# Substitutions in a minibinder against S-methyl-5-thioribose-1-phosphate isomerase

Target sequence: MKTGAVQWVIVGADRICANGDTANKIGTYQLAIAARHHGVRFMVVAPSSTVDMETVDGSQIEIEQRDPGELYGVGGTRTVAEGIAAWNPVFDVTPGELIDAIVTERGVILIPTVASMRAAFGG

Starting binder: GFFKSKYGILIVYDNDPDSPVVIKDEDNGYRWYMDKKTEAVYLYDYKTDKDKKIADNAYDFVKKYALQ

All structures and binding outcomes described here are computational predictions, and none comes from an assay.

## 1. I9L and Q68Y

In complex with the target, the I9L/Q68Y variant is predicted to have much lower affinity than the starting binder. Binder Ile9, on the second strand, originally rests against target Trp8 and Ile10, whereas Gln68 makes no lasting contact. The candidate cannot be placed reliably on the target, and neither substitution can be singled out. The starting binder remains the running best.

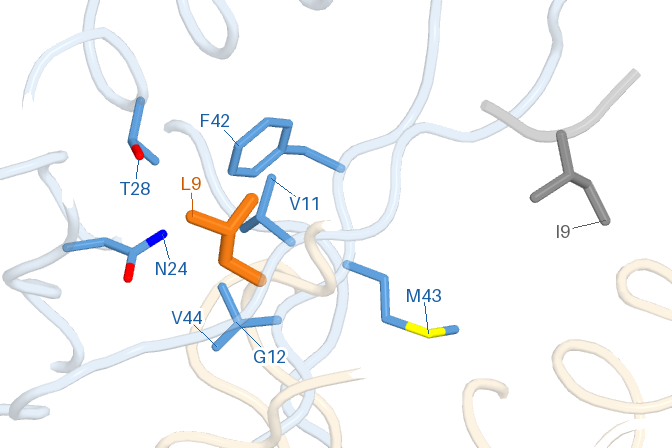
I9L overlaid on the earlier design's pose near target Val11, Met43 and Val44, with the old side chain gray, the new one orange and target residues blue. In every panel, a dashed line is a polar contact in that particular model; the text counts only contacts that most of the models share.

## 2. L10F and G29S

Variant L10F/G29S shows a large computed loss in affinity. Binder Leu10 forms backbone hydrogen bonds with target Trp8 and Ile10, pairing the two chains' strands, and its side chain meets target Val9. Gly29 lies in a loop without stable contacts. No dependable binding geometry emerges, perhaps because a rigid aromatic ring fits poorly beside the paired strands. Both substitutions are dropped.

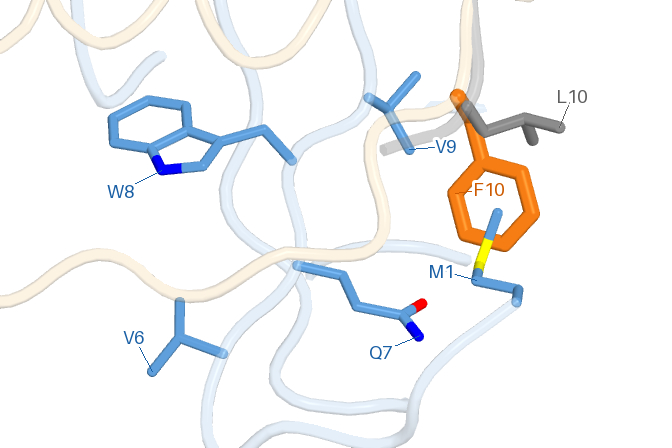
L10F beside target Val6, Trp8 and Val9.

## 3. I11V and G29S

Mutant I11V/G29S has enhanced target binding in the prediction. Valine, one carbon smaller and likewise suited to strands, keeps the contact of binder Ile11 with target Ile10. Ser29 reaches target Pro47, which glycine did not, although binder Glu26 loses its hydrogen bond to target Ser49. The added loop contact may help, but the two effects are not separated. This candidate becomes the running best.

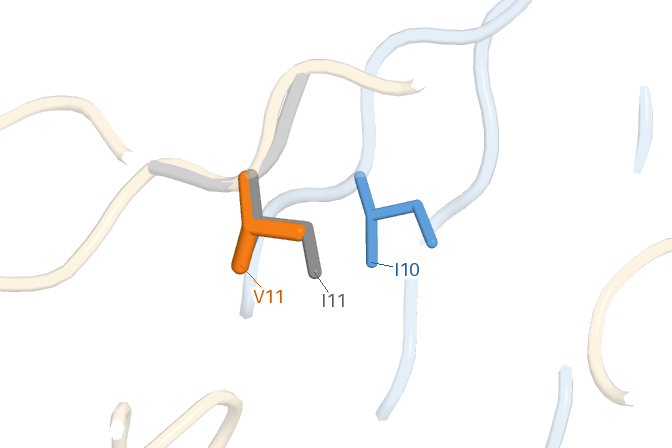
I11V next to target Ile10.

## 4. K4N and D14N

With K4N and D14N, the binder may well bind far less avidly, according to the model. Binder Lys4 had touched target Val6, and binder Asp14 had formed a salt bridge with target Lys25. Neither asparagine holds a contact, and the binder adopts a different pose. Loss of the charge pair is a plausible contributor, though position 4 changes too. The running best stands.

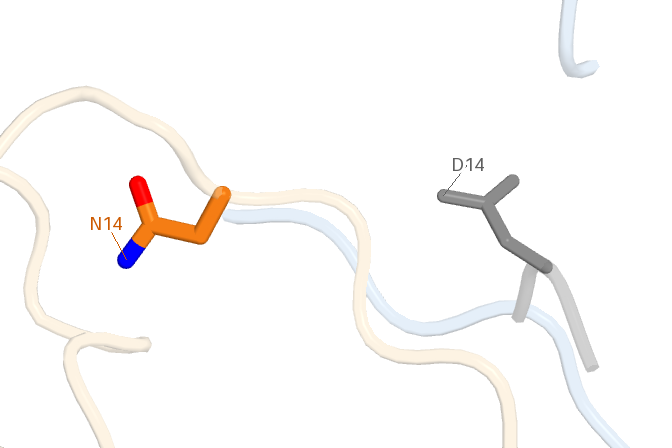
D14N with the old binder overlaid on the new pose, where no target residue is near enough to be drawn.

## 5. L10M

The binder with L10M is expected to bind much less avidly than the running best. Leu10 supplies strand pairing and a contact with target Val9, and with methionine the placement of the binder becomes uncertain. Because this substitution stands alone, it shows that hydrophobicity is not sufficient here: the site seems to prefer leucine's branched shape to a longer, flexible chain. Leu10 stays.

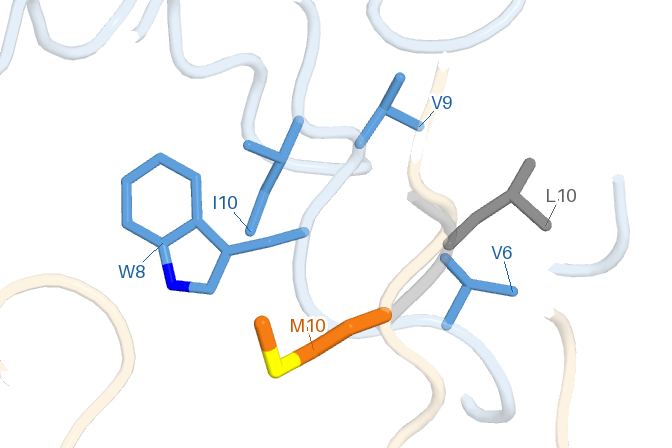
L10M among target Val6, Trp8, Val9 and Ile10.

## 6. V11P and L43K

The binder with V11P and L43K is predicted to fall far short of the running best. Binder Val11 lies against target Ile10, and Leu43, on the fifth strand, only grazes target Glu105. The candidate yields no trustworthy complex. Proline lacks an amide hydrogen and restricts the backbone, so it could distort the pairing strand, but a penalty from lysine cannot be excluded. Neither is retained.

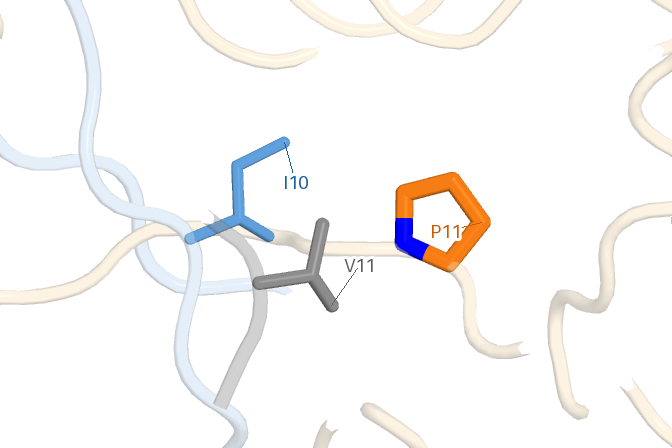
V11P overlaid on the earlier design's pose, beside target Ile10.

## 7. K24F and N28D

In the modelled complex, K24F with N28D is an affinity-enhancing change. Binder Lys24, on the third strand, had touched target Gly12, Val45 and Pro47, hydrogen-bonded to the Ala13 backbone and formed a salt bridge with target Asp14. Phe24 instead lies against the hydrophobic target residues Ile10 and Val45. Binder Asp25 takes over the Ala13 hydrogen bond and meets target Gly12 and Ala46, while binder Ile23 loses its contact with Val45 and Glu26 its close contact with Pro47.

Position 28 has no stable contact before or after. The likeliest, though unisolated, explanation is that the ring covers a nonpolar patch while its neighbor satisfies the polar backbone. This candidate is the new running best.

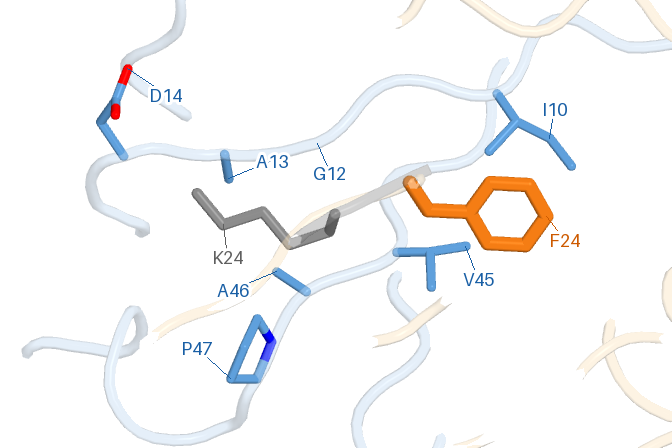
K24F with target Ile10, Ala13, Asp14, Val45 and Pro47.

## 8. E26D

Variant E26D gives a predicted loss in affinity. Both acids merely brush target Pro47, but the neighboring contacts shift. Binder Phe24 leaves target Ile10 and Val45 for Ala46 and Pro47, Asp25 loses target Gly12, and Ile23 regains Val45. Shortening this peripheral side chain appears to act indirectly, by moving the ring off its hydrophobic patch. Glu26 is kept.

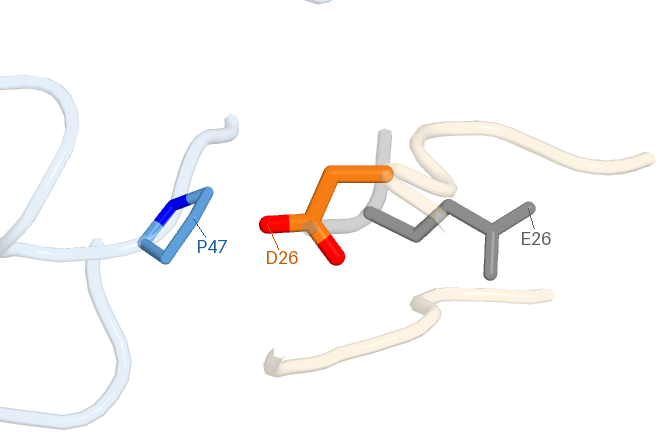
E26D near target Pro47.

## 9. F24W and E26Q

For mutant F24W/E26Q, computed target binding is sharply diminished. Binder Trp24 gives up target Ile10 and Val45, contacts Gly12, Ala46, Pro47 and Thr50, and hydrogen-bonds to the Ala13 backbone. Binder Asp25 loses that bond and its contacts with Gly12 and Ala46. Binder Ile23 returns to Val45, and Gln26 only skims target Pro47 and Ser49. The larger ring seems to displace Asp25, although position 26 may share the blame. The running best is unchanged.

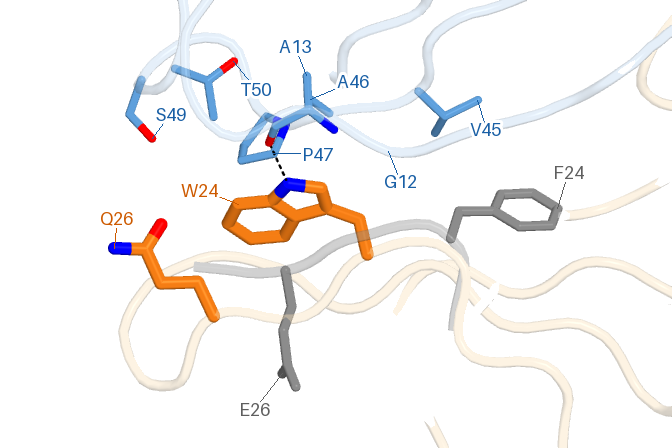
F24W and E26Q with target Gly12, Ala13, Ala46, Pro47, Ser49 and Thr50.

## 10. V11I and D45N

With V11I and D45N, the binder may well bind about as before, by prediction. Either side chain at binder position 11 contacts target Ile10, and neither residue at binder position 45 engages the target steadily. Position 11 thus appears to accept both β-branched residues, hinting that valine was not the main source of the gain in candidate 3. The running best is retained.

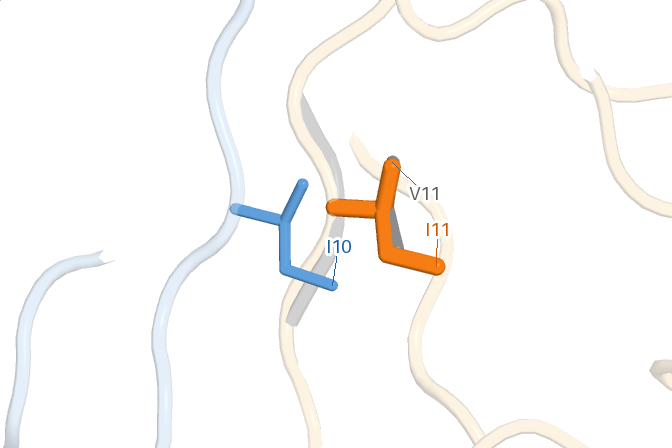
V11I beside target Ile10.

## 11. V11W and D25M

The binder with V11W and D25M should, as modelled, bind far less avidly than the running best. Binder Val11 contacts target Ile10, while Asp25 fits against target Gly12, Ala46 and Pro47 and bonds to the Ala13 backbone. The candidate's position on the target is unresolved. Tryptophan could crowd the strand, and methionine is a poor substitute for a hydrogen-bonding carboxylate, so either may be responsible. Both are discarded.

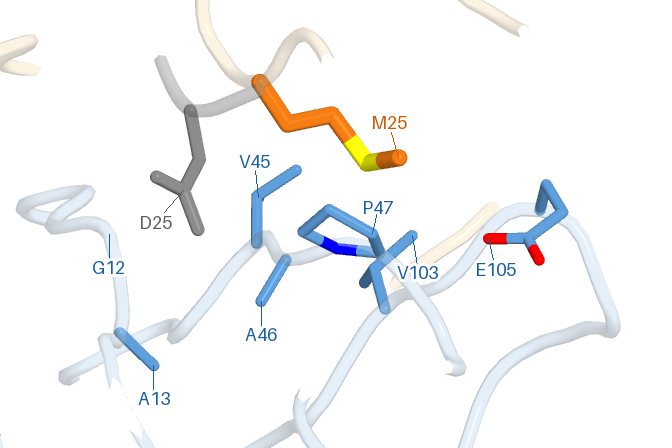
D25M with target Gly12, Ala13, Val45, Ala46 and Pro47.

## 12. I9L and Y65W

The binder with I9L and Y65W is predicted to underperform the running best. Binder Leu9 forms a backbone hydrogen bond with target Trp8 but lacks isoleucine's packing against Trp8 and Ile10. On the binder's helix, Trp65 touches the same target residues as tyrosine, Val103 and Val108. Together with candidate 1, this suggests that leucine suits position 9 poorly, though it is never tested alone. Neither substitution is carried forward.

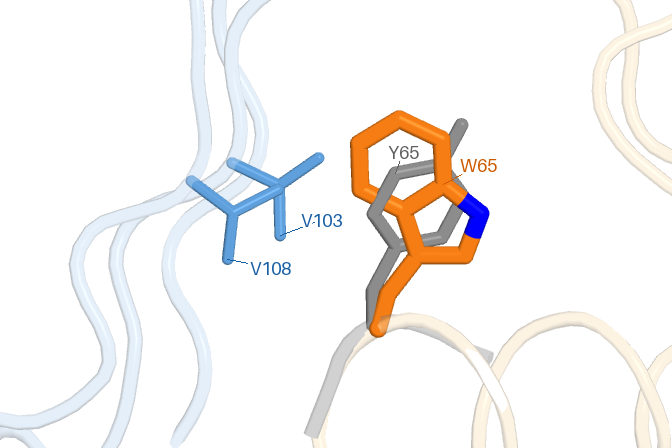
Y65W against target Val103 and Val108.

## 13. I9V and D25E

For the complex, I9V with D25E is computed to be an affinity-reducing change. Binder Val9 keeps target Ile10 but no longer reaches Trp8. Glu25 retains the bond to the target Ala13 backbone while trading Pro47 for Val45. Binder Tyr30 also loses Pro47, and binder Trp32 and Phe61 lose target Val103. A smaller hydrophobe and a longer acid may together loosen the fit. The running best stands.

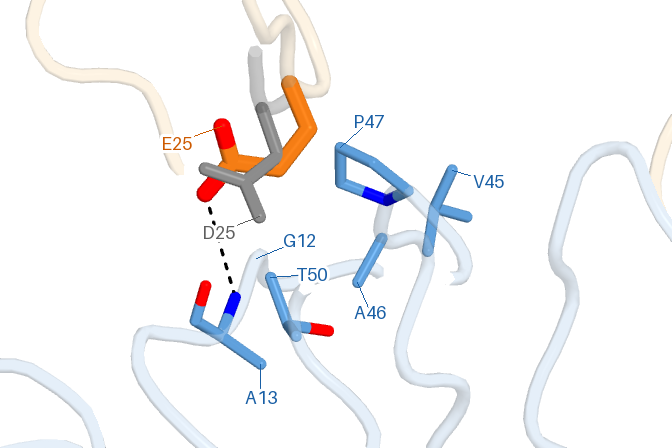
D25E among target Gly12, Ala13, Val45, Ala46 and Pro47.

## 14. L10I and D25N

Variant L10I/D25N registers a loss in predicted affinity. Binder Ile10 preserves leucine's backbone bonds but misses target Val9. Asn25 keeps the contacts of aspartate and adds a hydrogen bond to the target Val45 backbone. However, binder Gly8 loses its backbone bonds to target Gln7 and Trp8, and Tyr30 loses target Pro47. Fraying of the strand pair may outweigh the extra bond, so this result says little against asparagine itself. The candidate is set aside.

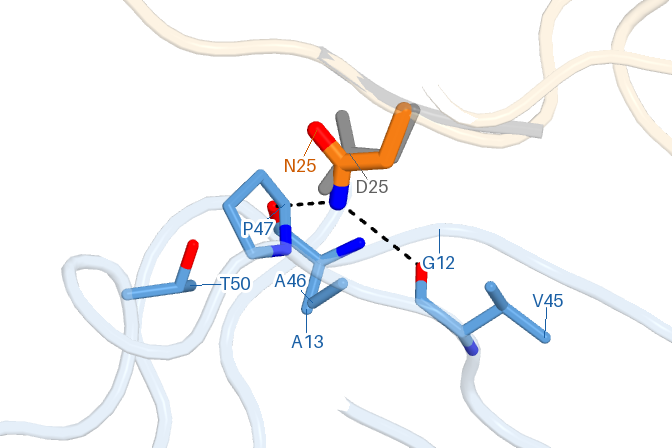
D25N with target Gly12, Ala13, Val45, Ala46 and Pro47.

## 15. L10A and D27R

Mutant L10A/D27R shows diminished target binding in the model. Binder Ala10 maintains the backbone bonds to target Trp8 and Ile10 but does not reach Val9. In the loop, Arg27 still touches target Pro47 but lacks the hydrogen bond from Asp27 to target Ser49. Each substitution removes an interaction, and either loss could matter. Leu10 and Asp27 remain.

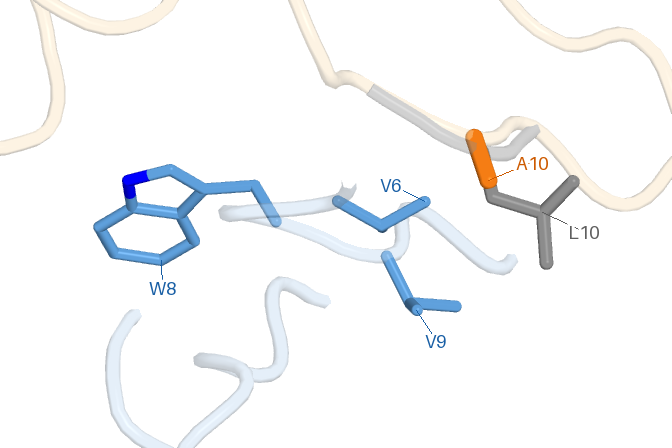
L10A near target Val6, Trp8 and Val9.

## 16. A66V

With A66V, the prediction is that the binder may well bind more avidly. Binder Ala66, on the helix, had touched target Trp8, whereas Val66 contacts target Met43 and Val103. Binder Leu67 now meets Trp8, and Phe61 loses target Ile10. The two added methyl groups probably fill this hydrophobic surface more completely, and the gain belongs to this single substitution. It is carried forward.

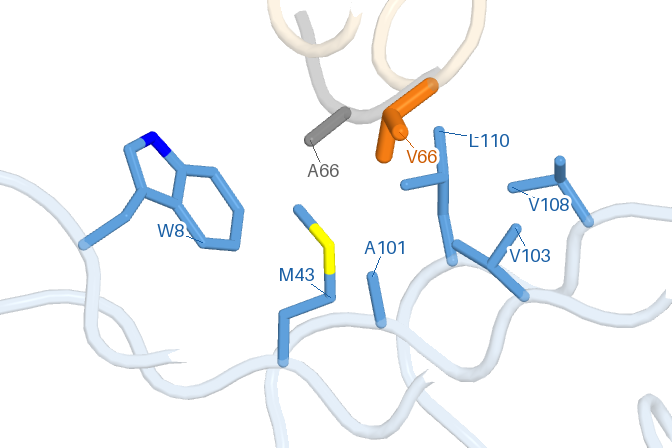
A66V among target Trp8, Met43, Ala101 and Val103.

## Final design and interface requirements

The best design overall carries I11V, K24F, N28D, G29S and A66V. It is predicted to bind far better than the starting binder, through a confidently modelled interface.

Final binder: GFFKSKYGILVVYDNDPDSPVVIFDEDDSYRWYMDKKTEAVYLYDYKTDKDKKIADNAYDFVKKYVLQ

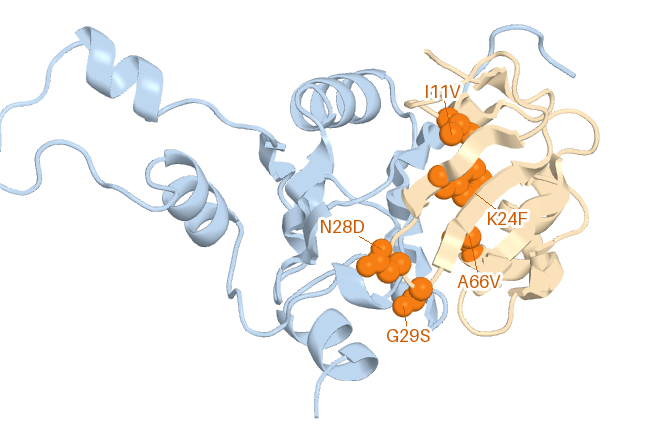
The final complex, with the target pale blue, the binder pale orange and side chains that differ from the start shown as orange spheres.

The predictions favor a binder strand whose Gly8, Leu10 and Val12 pair through the backbone with target Gln7, Trp8 and Ile10. On this strand they prefer isoleucine at position 9, leucine at 10, and valine or isoleucine at 11. Every replacement of Leu10 accompanies weaker predicted binding, although only methionine is tested alone.

On the binder's third strand and adjoining loop, they favor Phe24 over target Ile10 and Val45, a short hydrogen-bond acceptor such as Asp25 at the target Ala13 backbone, glutamate at 26, and Asp27 bonded to target Ser49. Binder Tyr30 and Trp32, neither varied here, cover target Pro47 and Glu105. The binder helix presents Phe61, Val62, Tyr65, Val66 and Leu67 to a hydrophobic surface formed by target Trp8, Met43, Val45, Val103 and Val108, with valine preferred to alanine at 66.

The predictions argue against methionine at binder position 10 and aspartate at 26. Less certainly, because these come from paired substitutions, they disfavor proline or large aromatics at positions 10 and 11 as tested, tryptophan at 24, longer side chains at 25, and removing the charges at 4 and 14 together.